A minibinder against a DUF4426 domain-containing protein

The binder covers two surfaces of this gammaproteobacterial protein: a hydrophobic patch on the main body of the domain, and an extended, leucine-rich stretch near the N-terminus. The first helix of the 94-residue binder lies on the patch, and its third strand runs beside the extended stretch.

Target sequence: MNLITTHLTRLLLSSTLLLSTTALAEQMISDGRYEIHYNAFNSSFITPEVAQLNNITRSKYRALVNVSVLKFEEDGSKTPVTAIVNGQVANLLGQAQQMEFQKIDEGNALYYIGSFRFTEEERLKISLEVQPDPNESPYNIEFEQTFYTD

Starting binder: SWRYEIMKQLMLKAMLDAVKEAAKKFGLNFDMDEVKAKLLEKLNNAEFDPDKLFELPVDIEGTDKDGDFKYRLDFTLKYENGLITVTLEITELQ

Computed backbone of the complex, before any changes:
């Protein structure tokens, strides 16, 4: 969710347009036990060096889904935890791709990365199942996003 | 690092959204492909400290009801608890 506060003042003679806007981008869900962060973006956004180090394929027509899971500790801190992550991407006709997720472990941060193919200006529905505790039901996340080639 | 790339992606998205909303509210038109390209260049060449405010100025041409003008977009970003806050100030340049 983006919270934007915009303030405009335009001065005569010296045209200064002052717009103050605040955008708060949240890509997460939380239930007080776990906090799950997720986002999707073009694979070409990742620098070639970082992609190569993590065995990520960069392509004009390939996007990535990034997932990370934090667990709330008794002292209020949050620590990264492993999870079973599954995902699917479907177009408006219901044609679906399953995503295979790979883990990227950076010590103090832990991510799960899936990838999928898209075509120019394609609106896709992304569905994720994230299961930090194998003895409990997974968290279900659904969101839609339109992808453009860069 | 992967974390750094994710932070850049989130910052870029937030900044582009802020420009779109400001443009809509104040009747400005910018070439958003050019805005994105300039922002990416700055993000890829900048080092930012997640514990500090990050300022990012971009000069760009745009259009309002009176014609074409040059603008400075001044972004201030703060990363806190997994959230990115963006403040955008737009100044018309002479």
């Amino acid at each position: 969710m983006n919270l934007i506060t915009t303030h405009l003042t335009r001065l005569l003679l010296s045209s200064t347009l002052l717009l103050s806007t605040t955008a708060l981008a949240e890509q997460m869900i939380s239930d007080g036990r776990y906090e799950i962060h997720y986002n999707a973006f073009n694979s070409s956004f990742i620098t070639p060096e970082v992609a190569q180090l993590n065995n990520i394929t960069r392509s004009k027509y390939r996007a990535l889904v990034n997932v990370s899971v934090l667990k709330f500790e008794e002292d209020g801190s949050k620590t990264p935890v492993t999870a079973i992550v599954n995902g699917q991407v479907a177009n408006l006709l219901g044609q679906a791709q399953q995503m295979e997720f790979q883990k990227i472990d950076e010590g103090n941060a832990l991510y799960y990365i899936g990838s999928f193919r898209f075509t120019e200006e394609e609106r896709l529905k992304i569905s994720l199942e994230v299961q930090p505790d194998p003895n409990e039901s997974p968290y279900n996340i659904e969101f839609e996003q339109t992808f453009y080639t860069d | 690092s992967w974390r750094y790339e994710i932070m850049k992606q989130l910052m870029l998205k937030a900044m582009l959204d802020a420009v779109k909303e400001a443009a809509k509210k104040f009747g400005l038109n910018f070439d958003m492909d050019e805005v994105k390209a300039k922002l990416l260049e700055k993000l890829n060449n900048a080092e930012f400290d997640p514990d500090k405010l990050f300022e990012l100025p971009v000069d760009i041409e745009g259009t309002d009801k009176d014609g074409d003008f040059k603008y400075r977009l001044d972004f201030t970003l703060k990363y806190e608890n997994g959230l990115i806050t963006v403040t955008l100030e737009i100044t018309e340049l002479q």

All structures here are computed, and every effect comes from comparing modelled interfaces rather than from measurement. Each mutant is made from the template, the best design so far, and judged against it. Mutations are always in the binder, and target residues are labelled as such.

1. In A18V/L83M/Q94L, the old L83 packs against target L24, A18 grazes target T21, and Q94 has no steady partner. The prediction hardly moves. M83 spreads across target T22, A23 and L24, while the other two make only glancing contacts. Binder E92 loses its salt bridge to target R10, so small effects may cancel.

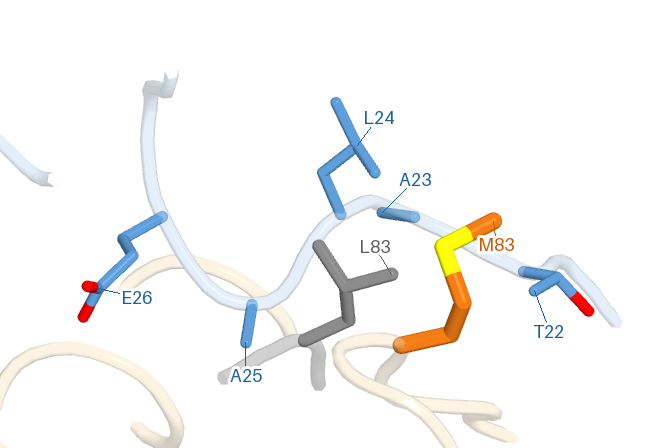
L83M beside target T22 to E26, with the old side chain gray, the new one orange and the target blue. Here and below, any dashes link polar atoms that lie close in one sampled model; only those that persist from model to model count as bonds in the text.

2. A14L/E21Y/F26S changes three first-helix residues, none in steady contact with the target. The result is a predicted loss. L14 reaches target A23 and Y21 reaches target L19, but the salt bridge from E92 goes. Trading phenylalanine for serine might also weaken the binder's own packing, though the three effects cannot be separated.

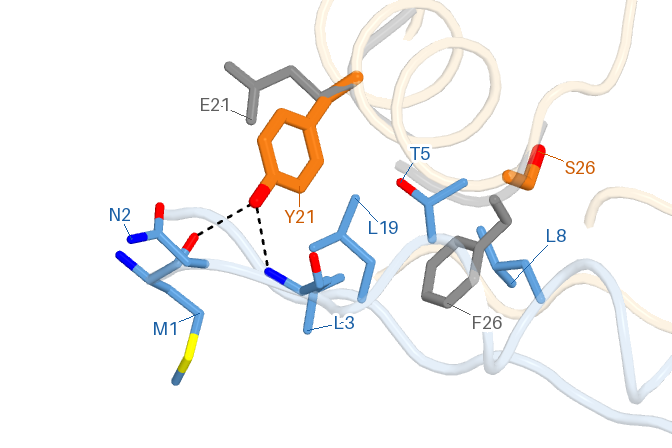
F26S and E21Y, with the old binder laid onto the new pose, near target M1, L3, L8 and L19.

3. E92P removes a glutamate that pairs with target R10. Predicted binding stays about level. The proline rests on target L13, and binder D64 also loses its bridge to target R10, which suggests that this template depends little on those charge pairs.

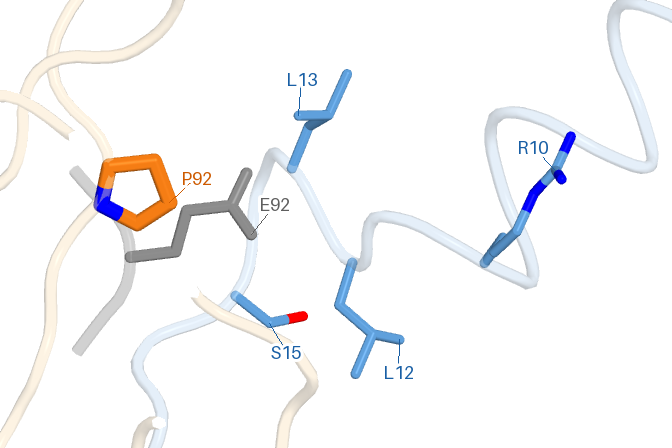
E92P with target R10, L12, L13 and S15.

4. Q9Y replaces a glutamine that hydrogen-bonds to target N39 and lies against target F41 and F45. This gives a predicted gain and becomes the template. The tyrosine packs against all three and hydrogen-bonds to the backbone of target A40. Its ring probably suits the two phenylalanines while its hydroxyl supplies a polar anchor, apparently outweighing the loss of both bridges to target R10.

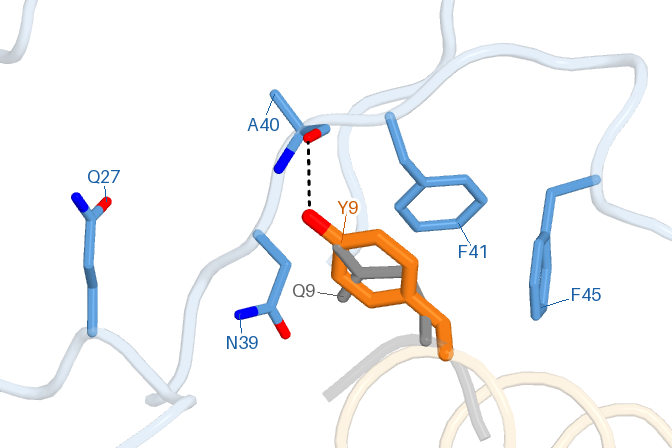
Q9Y among target N39, A40, F41 and F45.

5. E89L alters a third-strand glutamate that only brushes target L17 and L18. No real change is predicted. The leucine settles against target T16 and L18, a reasonable chemical match that is not enough to displace the template.

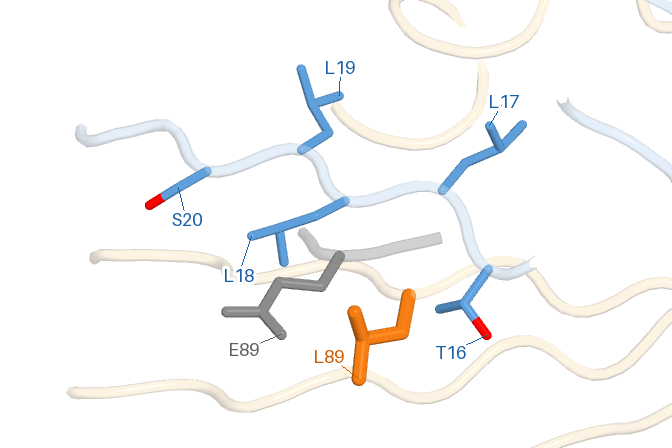
E89L alongside target T16 to S20.

6. Y9I exchanges the tyrosine that touches target N39, A40, F41 and F45. A predicted loss follows. Isoleucine keeps both phenylalanines and adds target I46, but cannot make the bond to A40, and binder K8 and L40 lose contact with target F45. Hydrophobicity alone seems insufficient here; reach and a polar tip probably count too.

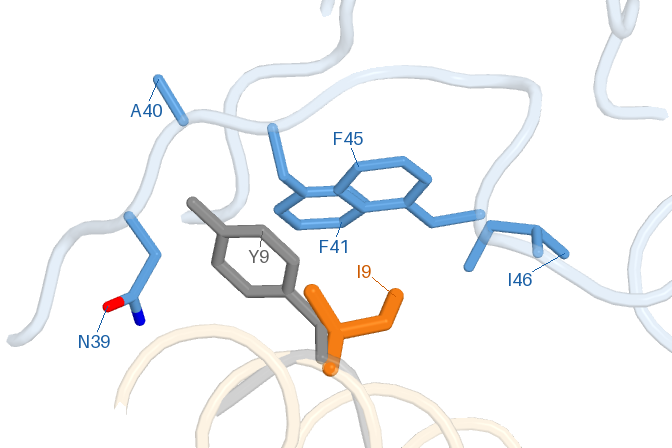
Y9I with target N39, A40, F41, F45 and I46.

7. In E5W/E89H/I90R, E5 starts against target I46, T47 and V50 and bonds to the T47 backbone, E89 skims target L17 and L18, and I90 pairs its backbone with target L17. The mutant shows a predicted loss. W5 keeps the packing without the hydrogen bond, H89 touches target T16 and L17, and the backbone bond of R90 moves to target T16. The missing bond or the altered strand pairing could be responsible.

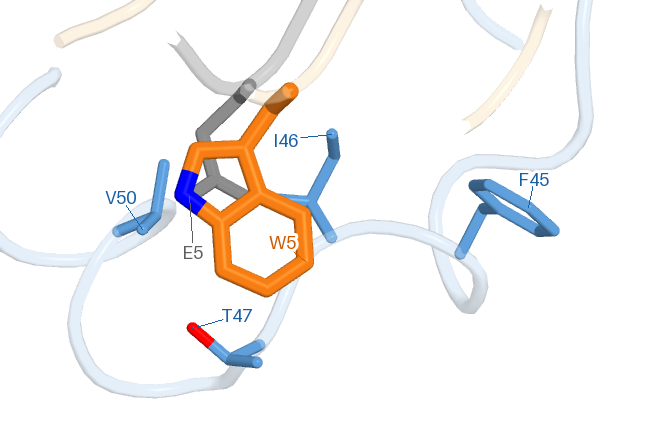
E5W against target F45, I46, T47 and V50.

8. I6T/A18N/E89F involves I6, which packs on target F41 and N66, the unpartnered A18, and the loosely placed E89. Together they bring a predicted loss. N18 bonds to target T21 and F89 covers target T16 and L18, but T6 retains only F41. A smaller, more polar residue at 6 plausibly fills the patch less well, though it is not tested alone.

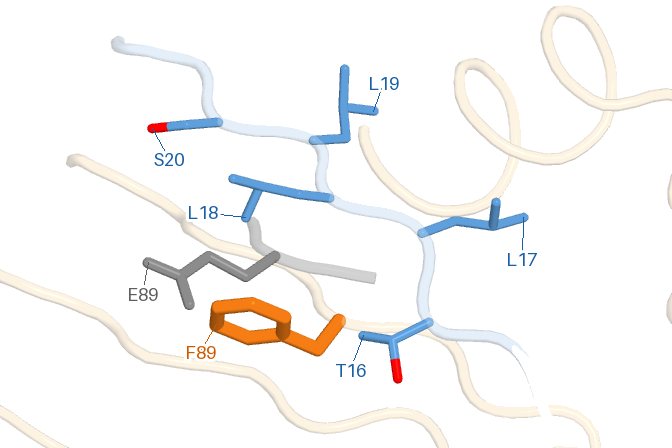
E89F beside target T16 to S20.

9. In L10N/L56V/G82N, L10 initially lies on target A25 and E26, L56 has no steady target contact, and G82 just reaches target E26 and H37. The combination yields a predicted gain and is carried forward. N10 hydrogen-bonds to target E26 and N39, while N82 bonds to the backbones of target A25 and E26 and packs on target H37. Binder T85 and T87 gain bonds to target T22 and S20, and V56 stays off the interface. This polar network is the likely benefit, but no single mutation can be credited.

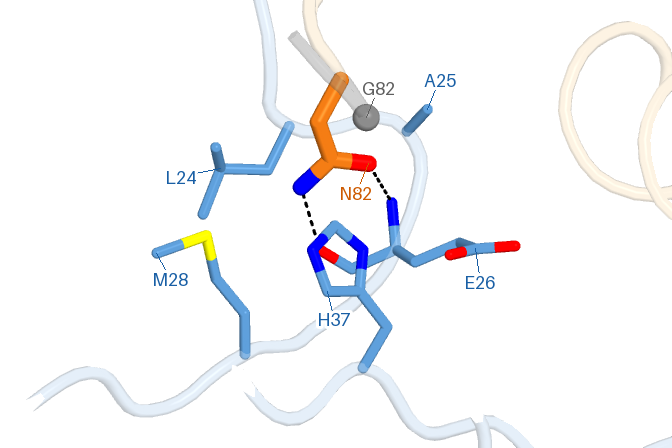
G82N near target L24, A25, E26, M28 and H37.

10. W2F changes a tryptophan that sits among target I46, V50, I56, L64, I104, Y111 and I113, with a hydrogen bond to target N66 and a backbone bond to target E106. The modelled outcome is essentially unchanged. Phenylalanine gives up L64 and N66 but keeps the rest, apparently enough in this template.

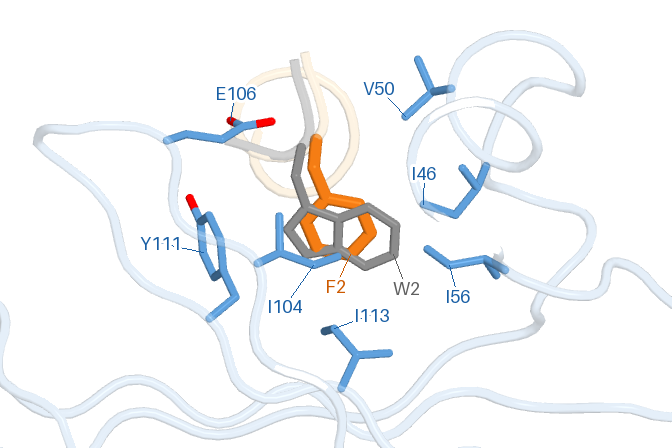
W2F in the pocket of target I46, V50, I56, I104, Y111 and I113.

11. L12H/T85D/E89L changes residues that respectively pack on target F45, bond to target T22, and lie against target T16 and L18. A predicted gain makes this the new template. All three replacements keep the same partners, and binder Y71 acquires a hydrogen bond to target R10. These contacts do not clearly explain the gain, and E89L alone was neutral on an earlier template.

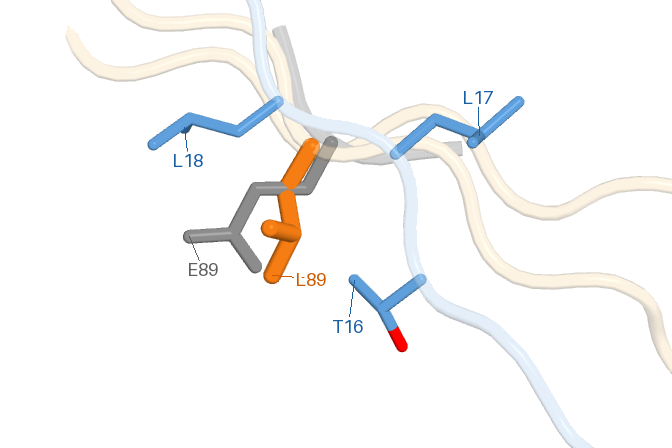
E89L against target T16, L17 and L18.

12. W2F/K8Y/E92I alters the pocket tryptophan, a lysine lying on target F45, and E92, which in this template bridges to target R10. The predicted loss is large, and the pose shifts. F2 again lacks target L64 and N66, Y8 stays on F45, and I92 now touches target A25, far along the chain from R10. Binder N10, H12 and E21 all lose packing contacts, so the cost probably reflects a broad rearrangement.

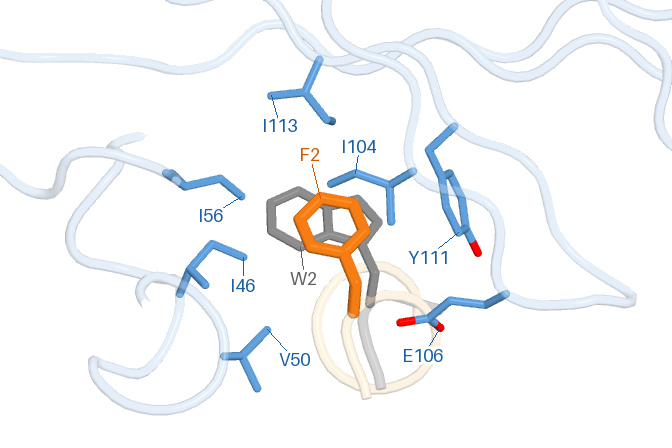
W2F with target I46, V50, I56, I104, E106, Y111 and I113.

13. W2F/A37D/E92K changes the same tryptophan and glutamate, plus A37, which has no steady target contact. Here the models show a predicted loss. F2 makes its reduced set of contacts, D37 finds no partner, and K92 makes a backbone bond to target S15. Binder D64, D66 and F69 all lose target R10. Repulsion between lysine and arginine may contribute, but W2F confounds that reading.

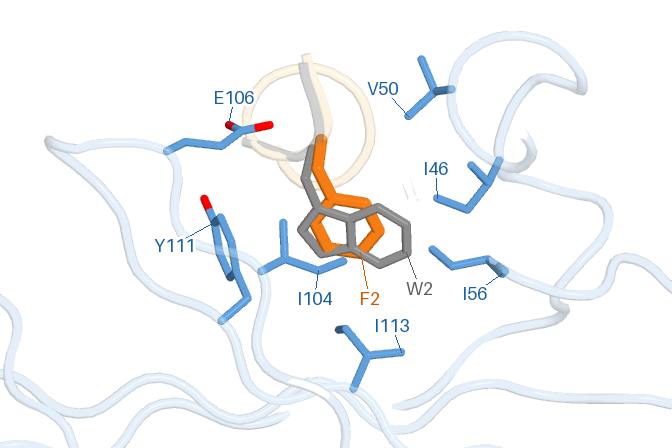
W2F surrounded by target I46, V50, I56, I104, Y111 and I113.

14. W2F/T87I/E92K again replaces the pocket tryptophan and the partner of target R10, now with T87, which lightly touches target L18 to S20. The outcome is a predicted loss. I87 remains peripheral, K92 only brushes target S15, and the same contacts with R10 disappear. The two mutations shared with mutant 13 are the likelier cause.

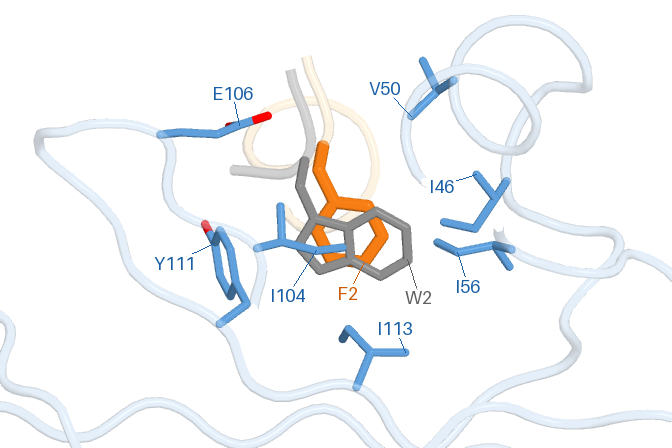
W2F near target I46, V50, I104, E106 and Y111.

15. W2F is now made alone, with the tryptophan still filling its pocket and bonding to target N66. On this template it gives a predicted loss. Target L64 and N66 drop out, as does the bridge from binder D66 to target R10. The same pocket contacts were lost harmlessly in mutant 10, so the cost seems to depend on context. It could account for part of the losses in mutants 12 to 14.

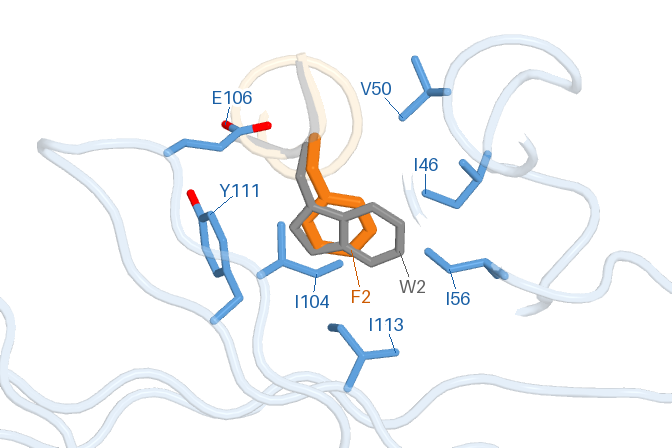
W2F within target I46, V50, I56, I104, Y111 and I113.

16. In F69Y/N82D/T87D, the original F69 packs on target R10, N82 engages target A25, E26 and H37, and T87 skims target L18 to S20. This produces a predicted loss. Y69 leaves R10, and the bridges from binder D64 and D66 go too. D87 bonds to target S20. D82 pairs with target K78, but loses E26 and H37 and approaches the like-charged target E35, so this acidic neighbourhood may prefer a neutral amide.

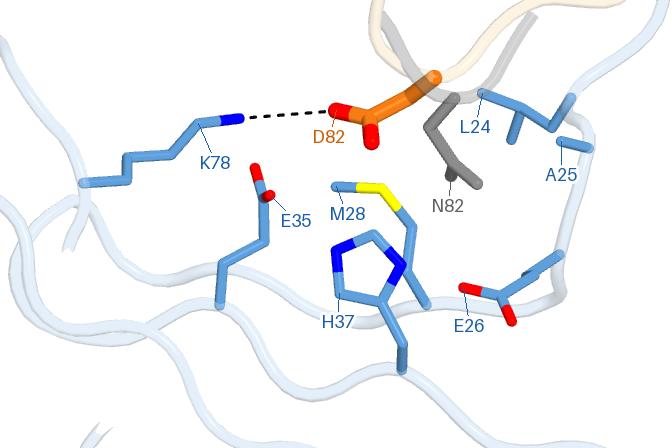
N82D with target A25, E26, E35, H37 and K78.

17. T87I alone replaces the threonine at the margin of target L18, L19 and S20. The prediction is much the same as for the template. Isoleucine merely grazes L19 and S20, which points to a tolerant position and argues against T87I causing the loss in mutant 14.

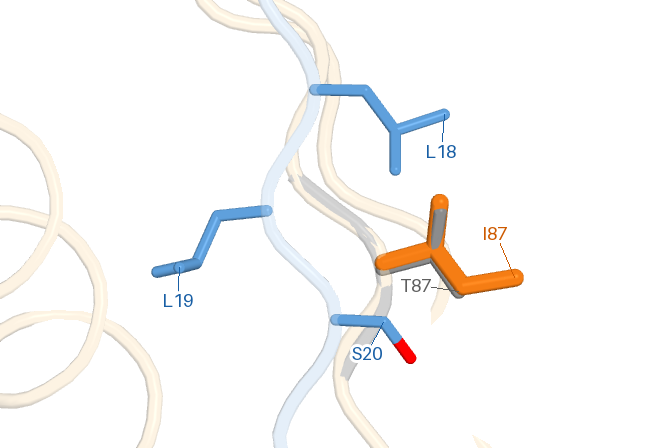
T87I beside target L18, L19 and S20.

The best design overall is mutant 11, which carries Q9Y/L10N/L12H/L56V/G82N/T85D/E89L. It shows a large predicted gain over the start, and its interface is modelled with confidence.

Final binder: SWRYEIMKYNMHKAMLDAVKEAAKKFGLNFDMDEVKAKLLEKLNNAEFDPDKLFEVPVDIEGTDKDGDFKYRLDFTLKYENNLIDVTLLITELQ

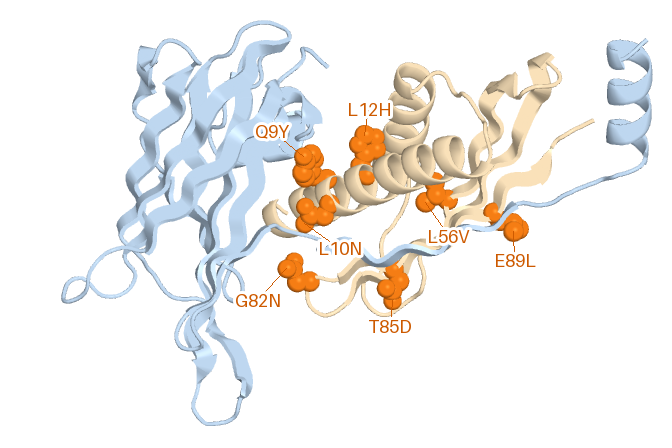
The final complex, with the target pale blue, the binder pale orange and the side chains that differ from the start as orange spheres.

The predictions favor a helix anchored by aromatic residues. Tryptophan at binder position 2 fills the hydrophobic pocket and bonds to target N66, while phenylalanine is tolerated only in some contexts. Tyrosine at 9 has the clearest support, covering target F41 and F45 and bonding to the A40 backbone. On weaker evidence from combined mutations, the models favor glutamate at 5, isoleucine at 6, and neutral hydrogen-bonding side chains at 10 and 82 near target E26.

Along the extended stretch, the best model pairs the backbones of binder 84, 86, 88 and 90 with target A23, T21, L19 and L17, and side chains at 87 and 89 have some freedom. It also surrounds target R10 with acidic and aromatic residues, although earlier templates shed the salt bridges without evident cost. The predictions argue against isoleucine at 9 and, less firmly, against a negative charge at 82, a positive charge at 92, and changes that disturb the strand pairing.